The surface we are looking at belongs to a probable nicotinate-nucleotide adenylyltransferase from an unclassified deltaproteobacterium. It is a largely helical patch, with hydrophobic side chains in the middle, polar ones around them and a loop along one side. A minibinder of 69 residues was modelled over it.

Here is the target: MVFVSTQRRRIGLFGGSFDPPHLGHVEICKRLLLRNQVDEIWIIPCFLHPFGKPILPYEHRKTMCHFAFDPLGKRVAISNVEMELGGVSHTIRTIMHLKRTHPEYAFSLIVGEDNEEQLREWFHFEEMKRIIPIILIPRGNDSPISDISSSDIRERMTKGESIAELVPMSVAVYMITHALYR

And here is the starting binder: MTPLEQFIDLAKEGFKSNSSNKSILEEFLKALKEVLKMPDEEVFEKIKKSGFTPLQEEFLREAVKRARQ

Computed backbone of the complex, before any changes:
């Protein structure tokens, strides 16, 4: 019998605040797709941040995600799943929901080693490894996230410093014209 | 090329996936300033005819409106 693939489509889940999304995020997606580590990437902006961390309203962050990620094509999508679930966003809750509602997919979780939101998830790391494969994005000279952070971008906006070359132009114009992070 | 045509061309370049060049951002903001010298109706009509998605059209209209403030 000639083999016909029965492998489920592989979906990388890329969660975060995206406050704002930046070129480090875009480069991670490009590299994962280029290396054929997943078939699709789902960008999952959190709805409400745990512990009351101040982040921009969901609609601003979602709009900026569309500007950052839509140009990557149909293999990258923005998911409203955490907004639809409502309340404070919890990665394990989201994963269990997606596995239950989409049994046809093979999910993996994309995690950066030095992302501040992902550091808070580390003490649940062993629990997550039991329920979902992890794609760990290393830190270093080859890392797409080594020089870019949303915290630095927010600080630059507050100080009136340049954010060019840190975010896509459409995201930069959106932040400037909406006076975000001032 | 007219200031309006330049604004449209720079907007199209800006919606591409890796448009991060500092010079393109500065040129776009400069072109935005130039089209503010025109009636909004003229600018919005050109935006509508230029093949942008609805999200992109709203982005450009809001950029023009907010830049006047």
């Amino acid at each position: 019998m000639v083999f016909v693939s029965t492998q489920r489509r592989r979906i990388g889940l890329f969660g975060g605040s995206f406050d704002p999304p930046h070129l480090g995020h875009v480069e991670i997606c490009k590299r994962l797709l280029l290396r054929n580590q997943v078939d699709e990437i789902w960008i999952i902006p959190c709805f409400l941040h745990p512990f009351g961390k101040p982040i921009l309203p969901y609609e601003h962050r979602k709009t900026m995600c569309h500007f950052a990620f839509d140009p990557l094509g149909k293999r990258v999508a923005i998911s409203n799943v955490e907004m639809e679930l409502g309340g404070v966003s919890h990665t394990i809750r989201t994963i269990m929901h997606l596995k239950r509602t989409h049994p046809e997919y093979a999910f993996s979780l994309i995690v950066g080693e030095d992302n501040e939101e992902q550091l808070r998830e580390w003490f649940h790391f062993e629990e997550m490894k039991r329920i979902i494969p992890i794609i760990l994005i290393p830190r270093g000279n080859d890392s797409p996230i080594s020089d870019i952070s949303s915290s630095d971008i927010r600080e630059r906006m507050t100080k009136g410093e340049s954010i060019a070359e840190l975010v896509p132009m459409s995201v930069a114009v959106y932040m400037i014209t909406h006076a975000l992070y001032r | 090329m007219t200031p309006l045509e330049q604004f449209i061309d720079l907007a199209k370049e800006g919606f591409k996936s890796n448009s991060s060049n500092k010079s393109i951002l500065e040129e776009f903001l400069k072109a935005l300033k130039e089209v503010l010298k025109m009636p909004d109706e003229e600018v919005f009509e050109k935006i509508k005819k230029s093949g942008f998605t609805p999200l992109q059209e709203e982005f450009l209209r809001e950029a023009v409106k907010r830049a006047r403030q």

At the outset, the binder's Leu25 and Phe28, on helix 2, shared the target's Met169. Its Phe15, on helix 1, joined Leu55 and Phe59, on helix 4, around the target's Phe67. The loop between the binder's first two helices added backbone hydrogen bonds.

Nothing was measured in a lab; every structure and every verdict was a computed prediction. In each round, a script made one or more swaps in the best binder so far, which I'll call the parent.

## Round 1: Ser19→Glu and Ile24→Lys

We begin with a pair, Ser19→Glu in the binder's loop and Ile24→Lys on helix 2. The serine had a backbone-to-backbone hydrogen bond with the target's Met169, which the isoleucine only grazed.

Relative to the starting design, the pair was predicted to be highly beneficial for binding. Glu19 kept the backbone bond and added a salt bridge to the target's Lys30, while Lys24 stayed on the fringe. The binder's Asn18 gained a hydrogen bond to that same lysine and settled against the target's Val26 and Pro71, although its Phe15 and Ser17 lost their packing on the target's Ser170 and Pro71, respectively. The polar contacts around Lys30 are a tempting explanation, but neither swap was tested alone. Both were carried forward.

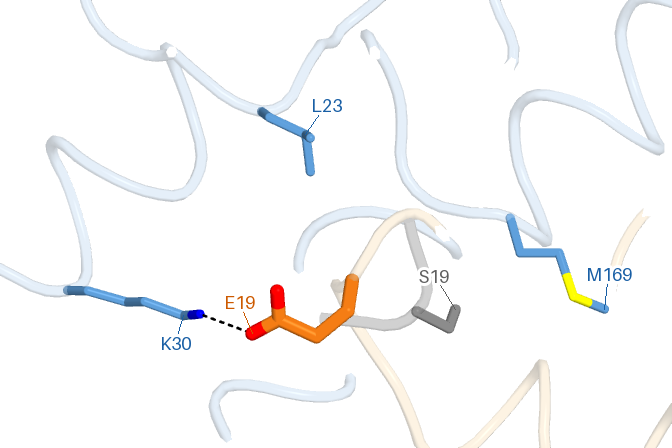
Ser19→Glu beside the target's Leu23, Lys30 and Met169, with the old side chain in gray, the new one in orange and target residues in blue. Throughout, dashed lines are the polar contacts of just the one model drawn; the text counts only contacts that most of the models share.

## Round 2: Arg66→Thr

Next came Arg66→Thr, near the end of helix 4. The arginine lay against the target's Thr177 and His178 and formed a hydrogen bond with the histidine.

For this variant, the modelled interface bound far worse, and the parent stayed. Threonine scarcely reached either residue, and the binder's Phe59 traded the target's Ser170 for His178. A short, branched side chain probably could not cover the surface that arginine had spanned.

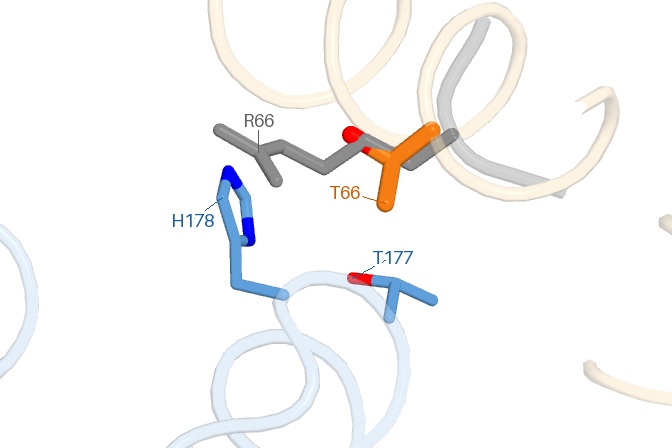
Arg66→Thr with the target's Thr177 and His178.

## Round 3: Ser20→Gly

Back in the loop, Ser20→Gly removed a side chain from a position that rested on the target's Glu165.

Put simply, the swap was expected to make the binder stick more tightly, and it entered the parent. Glycine only brushed the target's Leu23, Ala164, Val167, Pro168 and Met169, so the contacts offer no clear explanation. Perhaps its greater backbone freedom let the loop sit more comfortably.

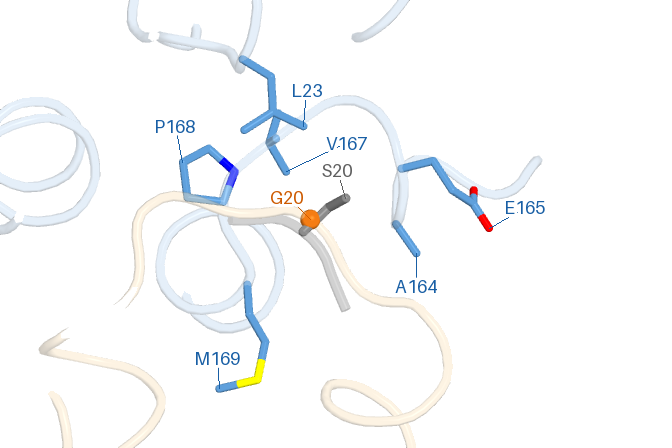
Ser20→Gly among the target's Leu23, Ala164, Glu165, Val167, Pro168 and Met169.

## Round 4: Leu55→Ile

Leu55→Ile exchanged one isomer for another on helix 4, where leucine touched the target's His66 and Phe67.

Compared with the parent, this was judged likely to harm binding, and it was dropped. Isoleucine held on to Phe67 but lost His66. It branches closer to the backbone than leucine does, and that shape may have kept it from meeting both rings.

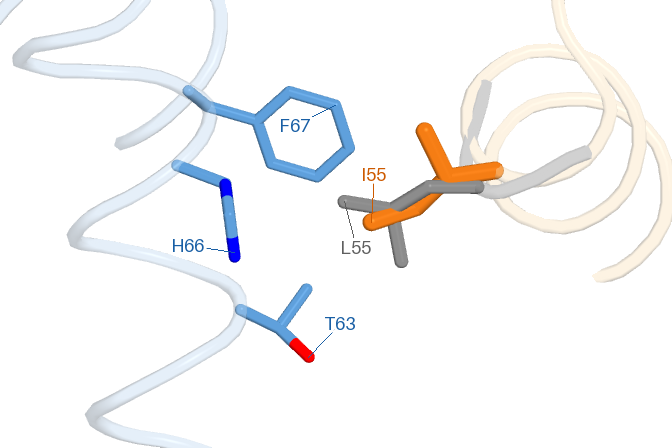
Leu55→Ile near the target's Thr63, His66 and Phe67.

## Round 5: Lys16→Arg

On helix 1, Lys16→Arg replaced a lysine that made only glancing contact with the target's Pro71.

The variant was computed to bind about as well as the parent, which was retained. Arginine was just as loosely engaged with the proline. Exchanging one positive side chain for another at the rim presumably changed little for the target.

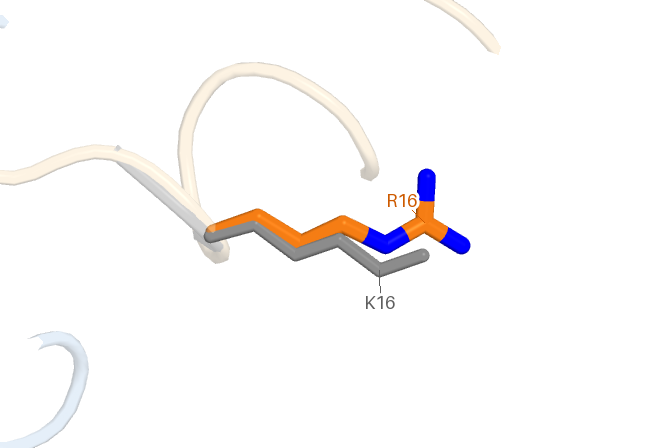
Lys16→Arg, with no target residue near enough to be drawn.

## Round 6: Leu25→Arg

Now consider Leu25→Arg on helix 2. This leucine sat among the target's Ala164, Met169, Ala172 and Ile176.

In short, the prediction was a much weaker grip, and leucine stayed. The variant could not be placed reliably on the target, so I have no new contacts to describe. All four of leucine's partners were nonpolar, and the likely problem was fitting a long, charged side chain among them.

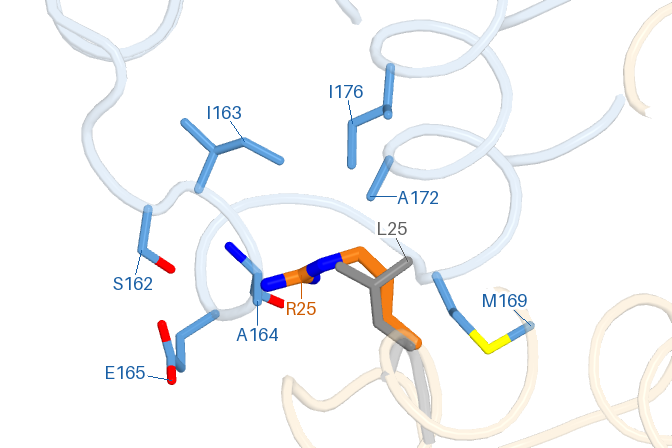
Leu25→Arg laid onto the parent's pose, with target residues including Ala164, Met169, Ala172 and Ile176.

## Round 7: Leu32→Lys

Farther along helix 2, Leu32→Lys put a charge where leucine had just skimmed the target's Thr177.

This swap was likely neutral for predicted binding, and it was not adopted. Lysine also skimmed Thr177. Elsewhere, the target's Ser170 passed from the binder's Phe59 to its Phe15, and Thr177 from the binder's Ala63 to its Phe59. At such a peripheral position, the charge could probably remain in water.

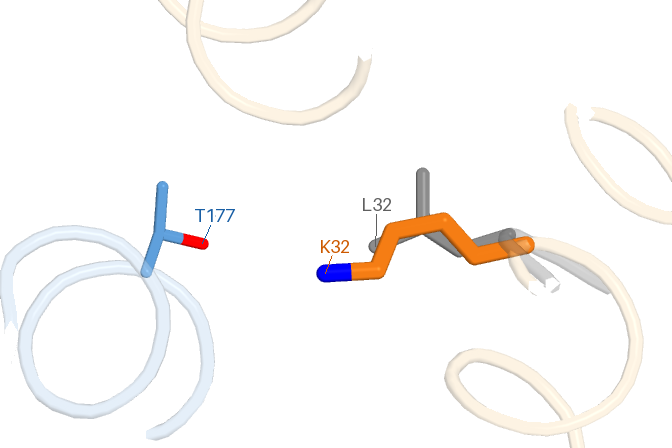
Leu32→Lys next to the target's Thr177.

## Round 8: Asn21→Phe

Asn21→Phe brought an aromatic ring into the loop. The asparagine's backbone was hydrogen-bonded to the backbone of the target's Ala164.

The resulting interface was predicted to bind far worse, and the swap was discarded. No trustworthy arrangement of the complex emerged, which leaves the cause uncertain. Asparagine readily adopts turn conformations that phenylalanine disfavors, so the swap may have disturbed the loop shape supporting that bond.

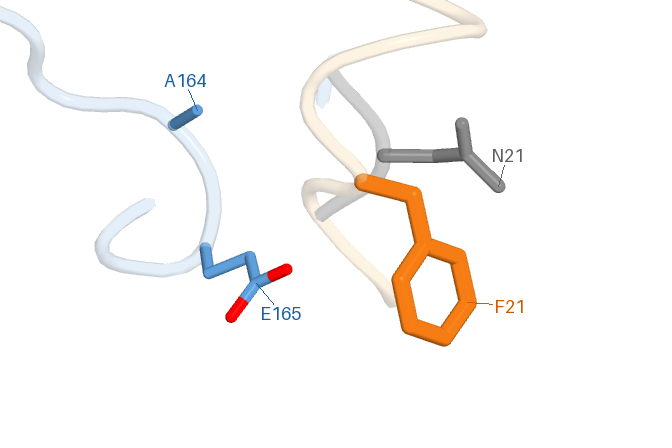
Asn21→Phe alongside the target's Ala164 and Glu165.

## Round 9: Arg66→Leu

With Arg66→Leu, we return to the helix 4 arginine that covered the target's Thr177 and His178 and hydrogen-bonded to the latter.

Simply put, the binder was expected to stick much as before, and the parent kept arginine. Leucine gave up the hydrogen bond but still packed against both residues. Set beside threonine, this suggests that covering the pair mattered more than the charge or the bond.

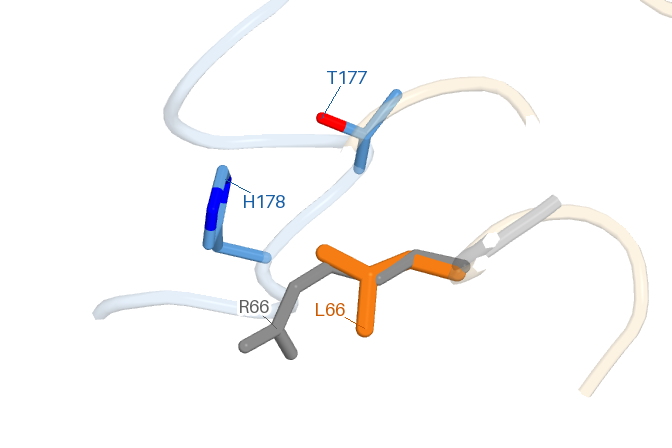
Arg66→Leu with the target's Thr177 and His178.

## Round 10: Phe28→Ala and Ala63→Ile

Here Phe28→Ala on helix 2 came with Ala63→Ile on helix 4. The phenylalanine leaned on the target's Met169 and Val173, and the alanine on its Thr177.

Together they were predicted to be severely detrimental to binding, and neither was kept. Ala28 had no lasting contact with the target, while Ile63 reached both Val173 and Thr177. The binder's Leu55 also lost the target's Phe67, and its Phe59 lost the target's Ser170 and Val173. Removing the ring may have left a hollow, or the isoleucine may have displaced helix 4; this round cannot separate the two.

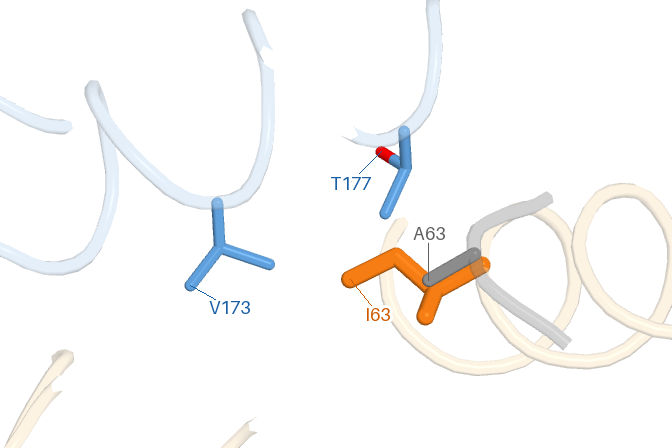
Ala63→Ile beside the target's Val173 and Thr177.

## Round 11: Phe15→Trp

Phe15→Trp enlarged the helix 1 ring that met the target's Phe67.

For this variant, modelled binding was worse, so phenylalanine remained. Tryptophan touched both Phe67 and Ser170 on the target. Meanwhile, the binder's Asn18 picked up the target's Pro168 but lost its packing with Val26 and its hydrogen bond to Lys30. The bigger ring may have won its extra contact at the neighboring loop's expense.

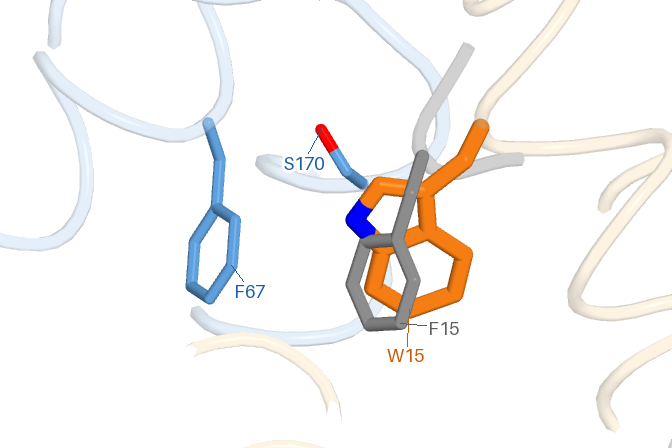
Phe15→Trp near the target's Phe67 and Ser170.

## Round 12: Arg66→Gln

Arg66→Gln offered a neutral amide in place of the arginine lying across the target's Thr177 and His178.

The upshot was a binder expected to stick less tightly, and the parent stood. Glutamine kept Thr177 but lost both the packing and the hydrogen bond at His178. That fits the earlier inference: leucine covered both residues at no evident cost, glutamine covered one and fell behind, and threonine covered neither well and fell far behind.

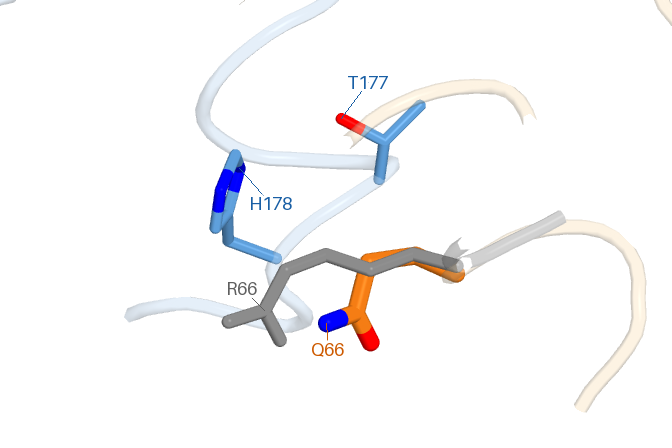
Arg66→Gln with the target's Thr177 and His178.

## Round 13: Ser17→Val

At the start of the loop, Ser17→Val replaced a serine that lightly touched the target's Pro71.

Against the parent, the swap was computed to be detrimental to binding and was left out. Valine's contact with the proline was equally faint. The binder's Phe15 gained the target's Ser170, and its Asn18 gained the target's Pro168 and a hydrogen bond to the backbone of Ala68. Those gains don't explain the result, though a branched side chain might have strained the loop.

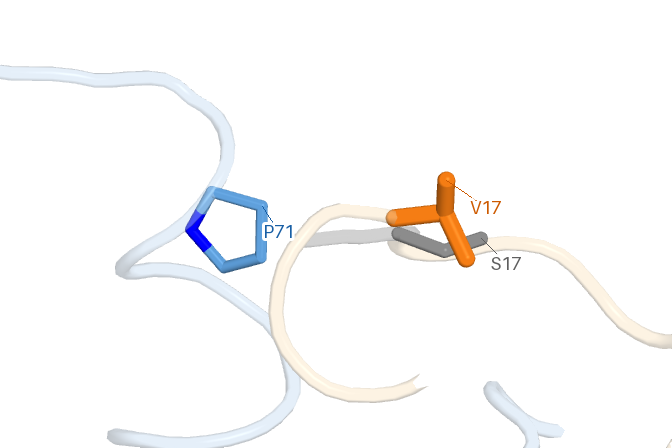
Ser17→Val next to the target's Pro71.

## Round 14: Leu25→Phe

Leu25→Phe placed a ring on helix 2, where leucine nestled among the target's Ala164, Met169, Ala172 and Ile176.

This interface was predicted to bind worse, and leucine was retained. Phenylalanine kept all those partners and added the target's Val173, so lost contacts were not the explanation. Taken with arginine, it suggests a site that preferred leucine's size and shape as well as its nonpolar character.

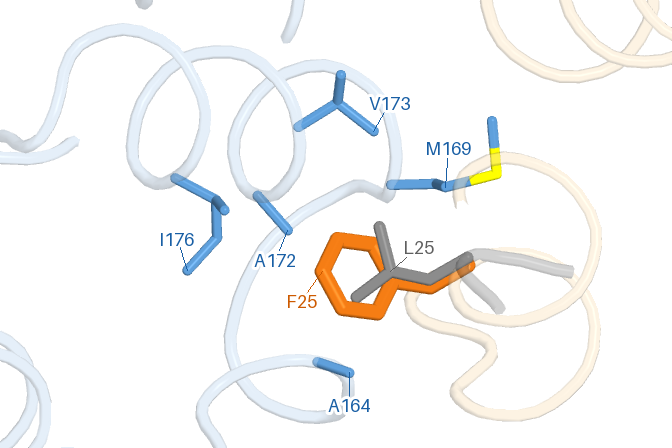
Leu25→Phe among the target's Ala164, Met169, Ala172, Val173 and Ile176.

## Round 15: Phe59→Leu

Phe59→Leu took a ring off helix 4, where it had contacted the target's Phe67, Ser170, Val173 and Tyr174.

Put simply, the swap made the modelled binder stick more tightly, and it was kept. Leucine retained Phe67, Val173 and Tyr174 and took over the target's Thr177 from the binder's Ala63, while Ser170 passed to the binder's Phe15. The binder's Asn18 shifted from the target's Pro71 to Leu72, and its Arg66 lost the hydrogen bond to the target's His178. The smaller side chain may have let the surrounding helices seat more snugly.

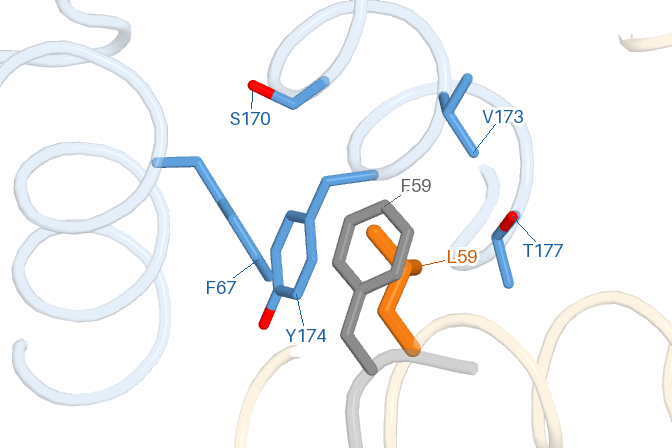
Phe59→Leu among the target's Phe67, Ser170, Val173, Tyr174 and Thr177.

## The design and its interface

The best design overall came from round 15. It carried Ser19→Glu, Ser20→Gly, Ile24→Lys and Phe59→Leu, had a confidently modelled interface, and was predicted to bind far better than the start.

Here is its sequence: MTPLEQFIDLAKEGFKSNEGNKSKLEEFLKALKEVLKMPDEEVFEKIKKSGFTPLQEELLREAVKRARQ

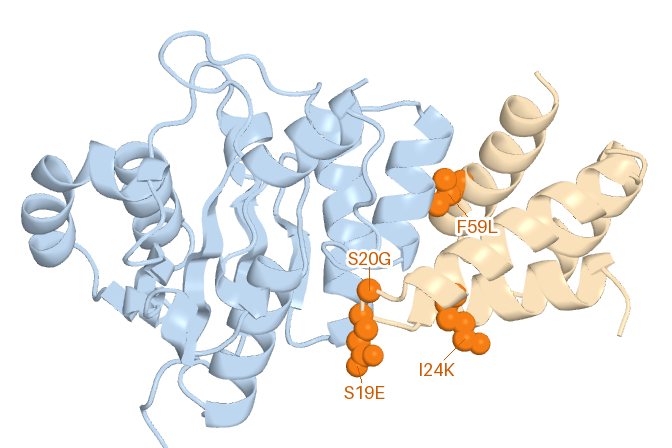
The whole final complex, with the target in pale blue, the binder in pale orange and side chains that differ from the start as orange spheres.

So what did this target want? The predictions favored a well-fitted hydrophobic core. On helix 2, that meant Leu25 and probably Phe28, facing the target's Met169, Ala172 and Val173. Around the target's Phe67, it meant the binder's Phe15, Leu55 and Leu59. At binder position 66, they favored arginine or leucine, which could cover the target's Thr177 and His178, although this was not a main contact in the final model.

In the binder's loop, they favored Ser17, Gly20 and Asn21, with backbone bonds from positions 19 and 21 to the target's Met169 and Ala164. The binder's Glu19 and Lys24 were favored as a pair, though the salt bridge to the target's Lys30 was not among the final contacts.

The predictions argued against arginine at binder position 25, extra bulk at 15, 25 or 59, isoleucine at 55, threonine or glutamine at 66, valine at 17, phenylalanine at 21, and shrinking 28 while enlarging 63. On this surface, they appeared to reward a side chain's fit more than the number of residues it touched.